# Side-chain swaps in a minibinder against a DUF2203 family protein

The target was a bacterial DUF2203 family protein: MPFSDFRVFTIEEANALVPKIARLTERTQRRLDALGAPVDGDKDGLDDAARRIIETWARSVLVHGGQPKGVFTVDFRAPDPNLLWCWAPGERAICHRHFTWESFRDRVSISQRDDFWPGRN

The starting minibinder was: MKFSKLIVRIMFEVLLKLFLDFLKDYLSSKKKTERSEREYREYVHDMQEFRKQYLKVVKKSNQ

Nothing was measured experimentally; all structures and binding effects are computational predictions.

1. In the presence of R9K and L18H, predicted binding appeared unchanged from the starting design, the first parent. In the binder's first helix, Lys9 kept arginine's salt bridge to target Asp47, and His18 rested on target Leu62 as leucine had.

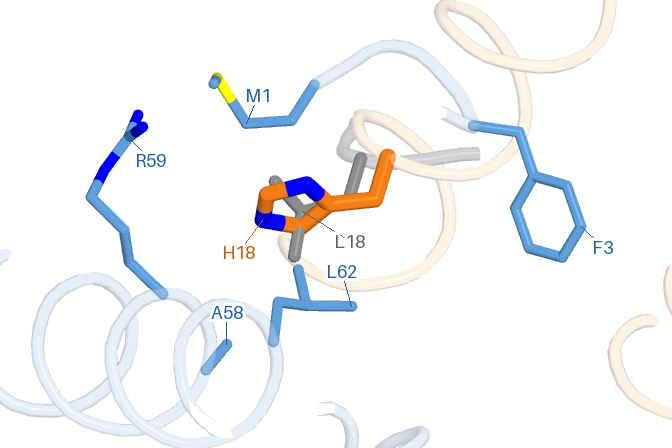
L18H near target Ala58, Arg59 and Leu62, with the old side chain in gray, the new one in orange and target residues in blue. Each close-up shows one of several predicted models, with close polar atoms joined by dashes; some don't hold up in repeat predictions, and the text doesn't count them.

2. The D25E mutant was predicted to bind no differently from the parent. Asp25, in the first helix, had lain against target Met1, while the longer glutamate only grazed Pro2, suggesting that this contact mattered little.

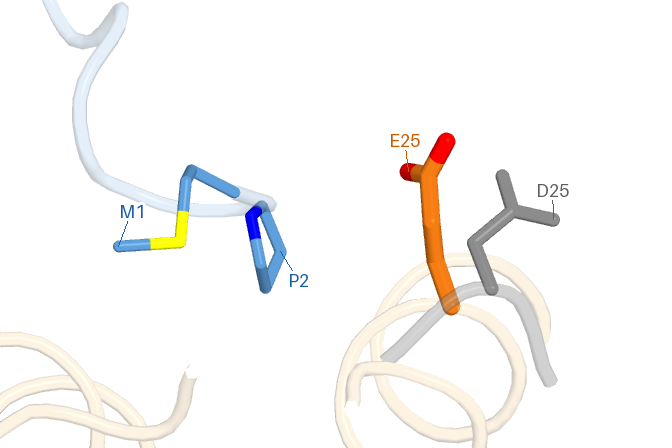
D25E with target Met1 and Pro2.

3. With D46T installed, the binder was predicted to be equivalent to the parent. Asp46, in the second helix, had formed a salt bridge with target Lys69. Threonine lost the charge pairing but still leaned on the lysine, so the bridge seemed dispensable here.

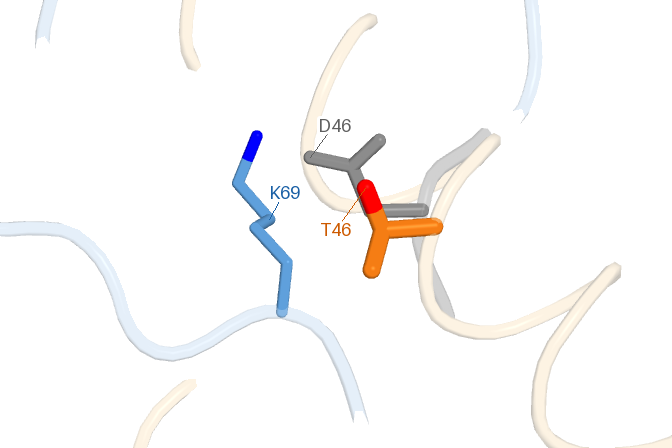
D46T with target Lys69.

4. The E13Y mutant's affinity was estimated to be close to the parent's. Tyrosine gave up the first-helix salt bridge from Glu13 to target Arg51 and found no lasting partner. A new hydrogen bond from binder Arg38 to target Asn82 may have offset the loss.

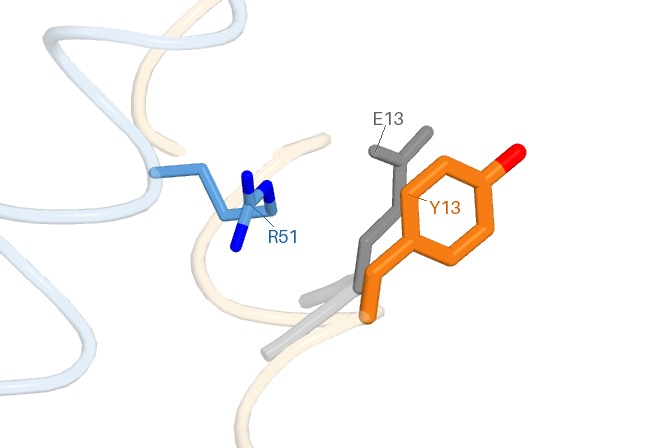
E13Y with target Arg51.

5. With Y43F, modelled binding appeared unaffected. Tyr43, in the second helix, had touched target Phe3, whereas phenylalanine, lacking the hydroxyl, made no consistent contact. The position probably contributed little.

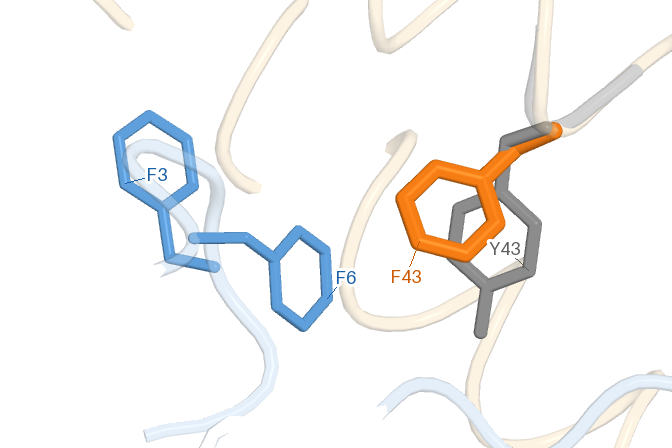
Y43F with target Phe3 and Phe6.

6. The E39K mutant was predicted to bind more strongly and became the parent. This second-helix charge reversal broke a salt bridge to target Arg77, and Lys39 only brushed target Asp5, while binder Arg35 gained packing against target Phe6. A positive charge may suit the neighborhood of Asp5, especially with binder Glu42 still pairing with Arg77, but the contacts did not clearly explain the gain.

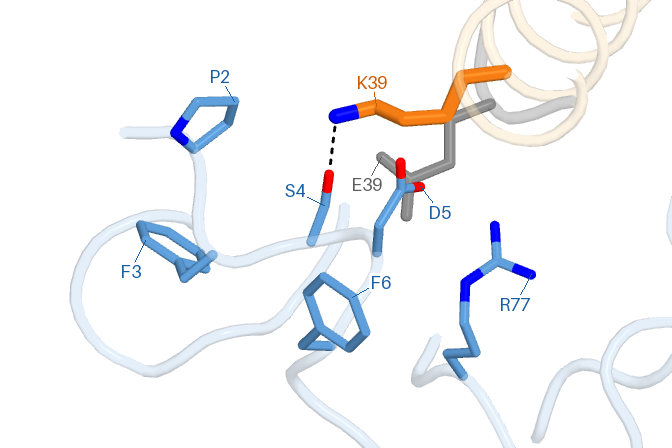
E39K with target Asp5, Phe6 and Arg77.

7. With L15M installed, the binder was expected to match the parent. Leu15, in the first helix, had lain against target Pro68 and Lys69. The similarly hydrophobic methionine kept only Pro68, while binder Lys17 gained packing against target Glu55.

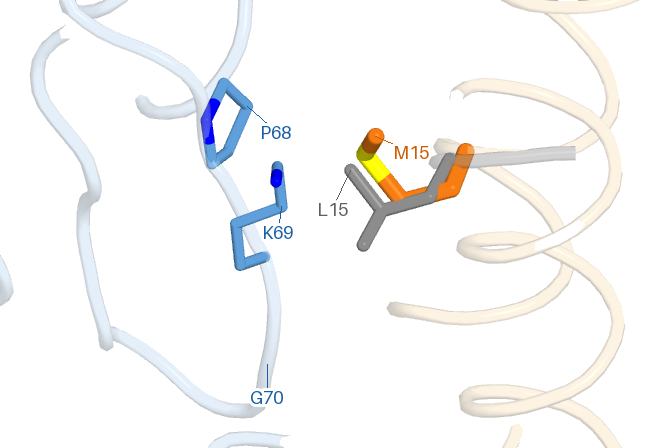
L15M with target Pro68, Lys69 and Gly70.

8. For the F3Y and I7L mutant, estimated affinity stayed near the parent's. Binder Phe3, in the N-terminal loop, had no stable contact in this parent, whereas tyrosine reached target Val71. In the first helix, Leu7 met target Val71 and Phe72 in place of isoleucine's Leu32 and Ile54. The pair seemed to trade one set of hydrophobic contacts for another.

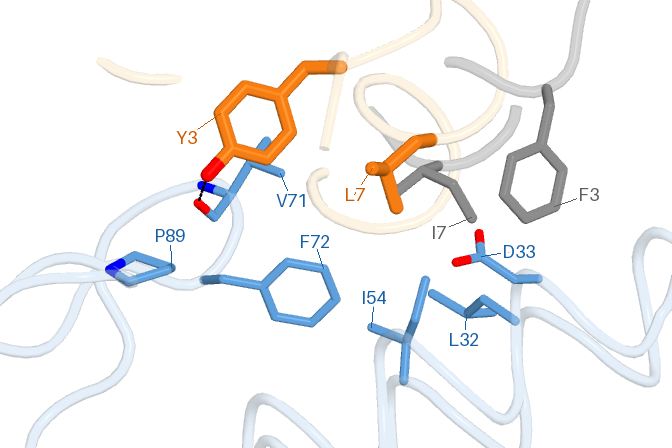
I7L and F3Y with target Leu32, Ile54, Val71 and Phe72.

9. In the presence of E42I, predicted binding was diminished. Glu42, in the second helix, had paired with target Arg77 and rested on Thr100; isoleucine scarcely reached either. Binder His45 also lost its hydrogen bonds to the backbone of target Trp101 and Glu102. With Glu39 already gone, Glu42 may have been needed as the remaining partner for Arg77.

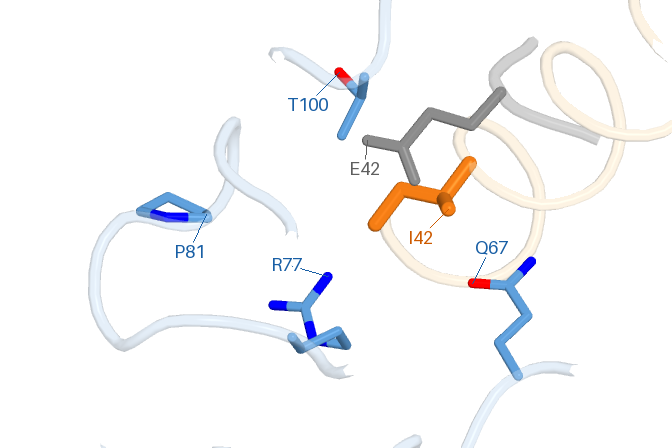
E42I with target Arg77 and Thr100.

10. The L18W mutant was computed to be a stronger binder, and the swap was carried forward. Leu18 had touched only target Leu62, but tryptophan spread across target Pro2, Phe3, Ala58, Arg59 and Leu62. Its broad ring probably covered surface that neither leucine nor the histidine of the first mutant could reach.

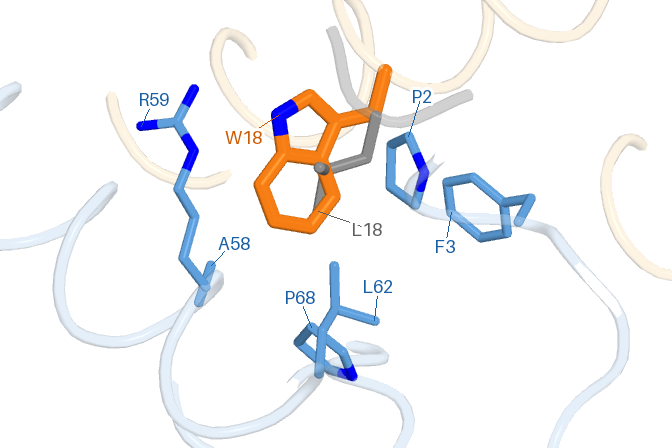
L18W with target Pro2, Phe3, Ala58, Arg59 and Leu62.

11. With Y43R installed, the binder was predicted to equal the parent. Arginine left tyrosine's contact with target Phe3 and only skimmed Phe6. As with phenylalanine earlier, losing that contact had no evident cost.

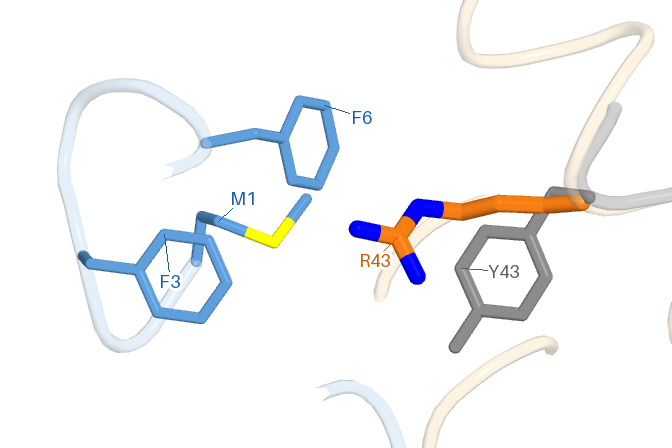
Y43R with target Phe3 and Phe6.

12. The affinity of the L15Q and D21E mutant was estimated to be similar to the parent's. Gln15 exchanged leucine's packing on target Pro68 for hydrogen bonds to the backbone of Lys69 and Gly70. Further along the first helix, Glu21 bonded to the backbone of target Met1, where aspartate had no regular partner. New hydrogen bonds can bring little net gain, since polar groups must shed water to form them.

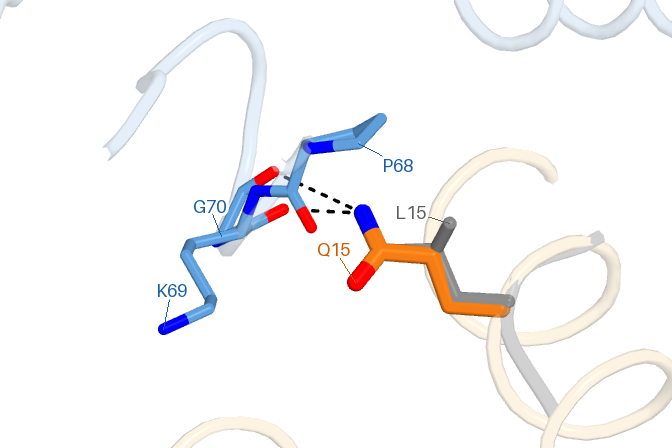
L15Q with target Pro68, Lys69 and Gly70.

13. In the presence of R9L, predicted binding appeared greatly diminished. Arg9 had formed a salt bridge with target Asp47, despite lying near the like-charged Arg51. The leucine mutant could not be placed reliably on the target, so its contacts were unknown. Since lysine had been tolerated, the positive charge was probably what mattered.

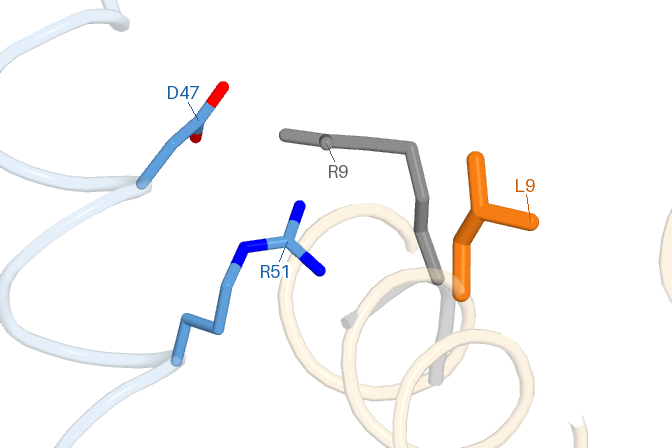
R9L with target Asp47 and Arg51.

14. The F3H and L15Q mutant was predicted to bind more strongly and became the new parent. Where phenylalanine had found no firm hold, His3 hydrogen-bonded to the backbone of target Leu35 and nestled against Leu35 and Leu46. Binder Met1 and Lys2 also engaged target Leu32 and Asp33, respectively. Gln15 kept leucine's Pro68 contact and added a hydrogen bond to the target's Gly70 backbone. Better anchoring of the N-terminal loop was a plausible reason, but neither swap was tested alone.

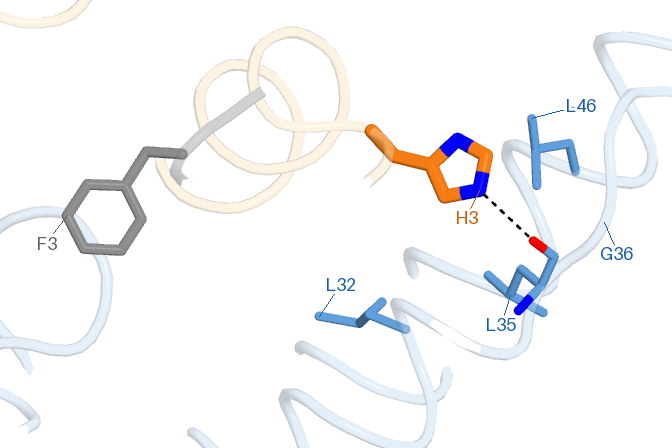
F3H with target Leu32, Leu35, Gly36 and Leu46, with the old binder laid onto the new pose.

15. With I10P and R38I installed, the binder was predicted to be far inferior. Pro10 kept isoleucine's contacts with target Ala50, Arg51 and Ile54 but lost Asp47. In the second helix, Ile38 lost arginine's hydrogen bonds to target Asn82 and the Pro81 backbone. Proline lacks the backbone NH a helix needs, so it may have strained the first helix, though either swap could have contributed.

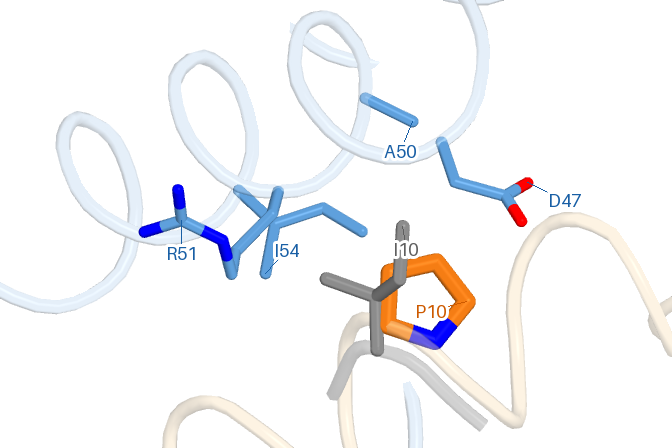
I10P with target Asp47, Ala50, Arg51 and Ile54.

16. Tried again on this parent, D25E gave an estimated affinity close to the parent's. Neither acid made a persistent target contact, consistent with a position at the fringe of the interface.

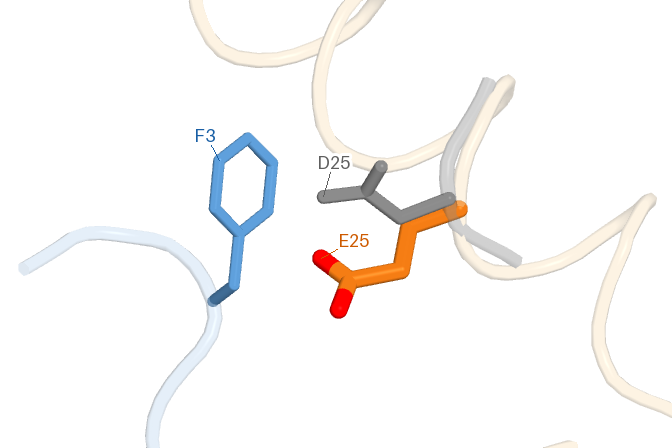
D25E with target Phe3.

17. In the presence of M11F and R35F, modelled binding appeared weakened. In the first helix, Phe11 met the same target residues as methionine: Ile54, Trp57, Val71 and Phe72. In the second, Phe35 lost arginine's salt bridge to target Asp5 and hardly touched the target. Binder Ile7 also slipped off target Phe72. The lost charge, crowding by the rigid Phe11 ring, or both might have been responsible.

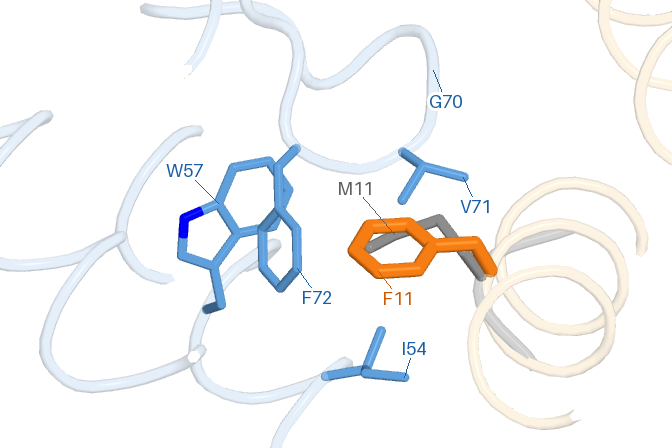
M11F with target Ile54, Trp57, Val71 and Phe72.

18. The L6P mutant was predicted to be a weaker binder than the parent. Leu6, early in the first helix, had sat against target Leu46, and proline lost this contact. Binder Met1 also left target Leu32 and Phe72, and Lys2 lost its backbone hydrogen bond to target Asp33, suggesting that proline disturbed the adjoining loop.

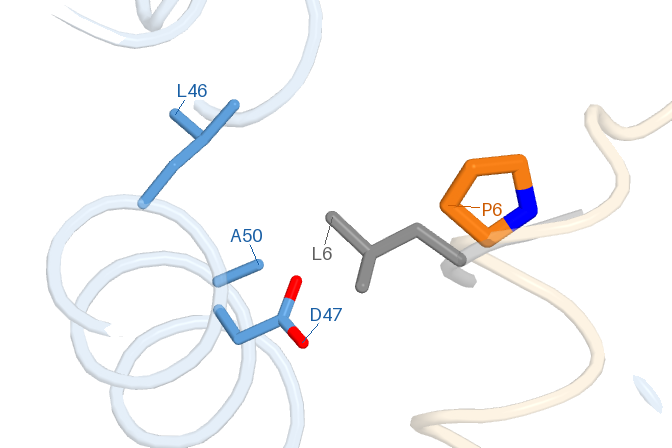
L6P with target Leu46, Asp47 and Ala50.

19. With S36A and D46T installed, the binder was expected to be inferior, so the parent was retained. Neither serine nor alanine at second-helix position 36 held a target contact, and Thr46 again lost the salt bridge to target Lys69. Binder Ile10 and Met11 lost contact with target Asp47 and Val71, respectively. D46T alone had been neutral in an earlier parent, and the contacts did not reveal whether S36A or the changed background made the difference.

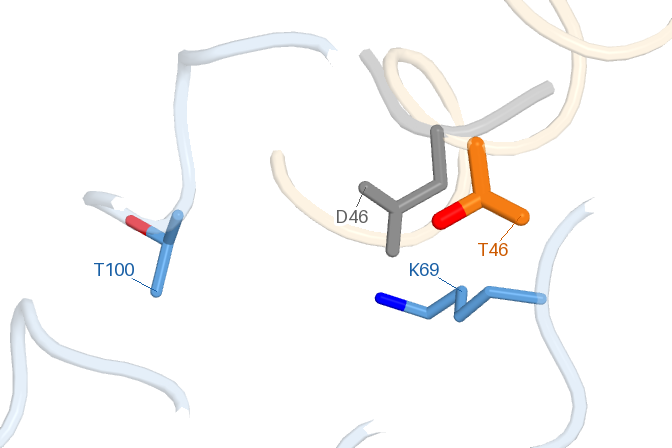
D46T with target Lys69 and Thr100.

The best design overall was mutant 14, carrying F3H, L15Q, L18W and E39K. It had a confidently modelled interface and was predicted to bind far better than the starting design.

Its sequence was: MKHSKLIVRIMFEVQLKWFLDFLKDYLSSKKKTERSERKYREYVHDMQEFRKQYLKVVKKSNQ

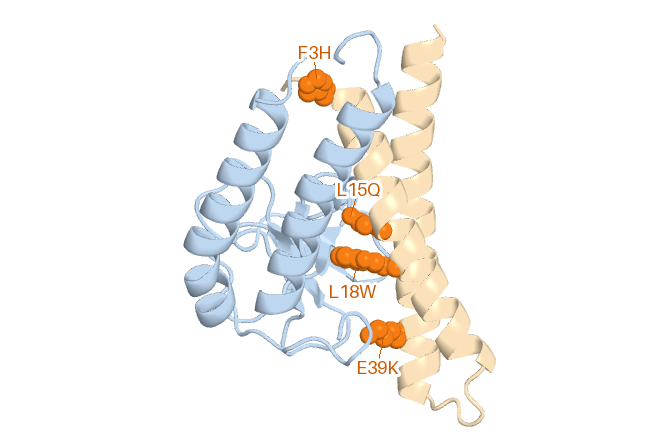
The final complex, with the target in pale blue, the binder in pale orange and the side chains that differ from the start as orange spheres.

For this target, the predictions favored a hydrophobic face on the binder's first helix: Leu6, Ile7, Val8, Ile10 and Met11 against target Leu32, Leu46, Ile54, Trp57, Val71 and Phe72. They also favored a large aromatic at binder position 18, over target Ala58 and Leu62. His3 and Gln15 were favored as a pair, each combining packing with a hydrogen bond to the target's backbone.

Among charges, the predictions favored a positive side chain at binder position 9 for target Asp47, glutamate at 42 for target Arg77, and lysine over glutamate at 39. Binder positions 13, 25 and 43 tolerated the swaps tried. The predictions argued against aliphatic replacements at 9 or 42 and against proline early in the first helix. Replacing binder Arg35 or Arg38 with hydrophobic residues also looked risky, although those swaps were only tested alongside others.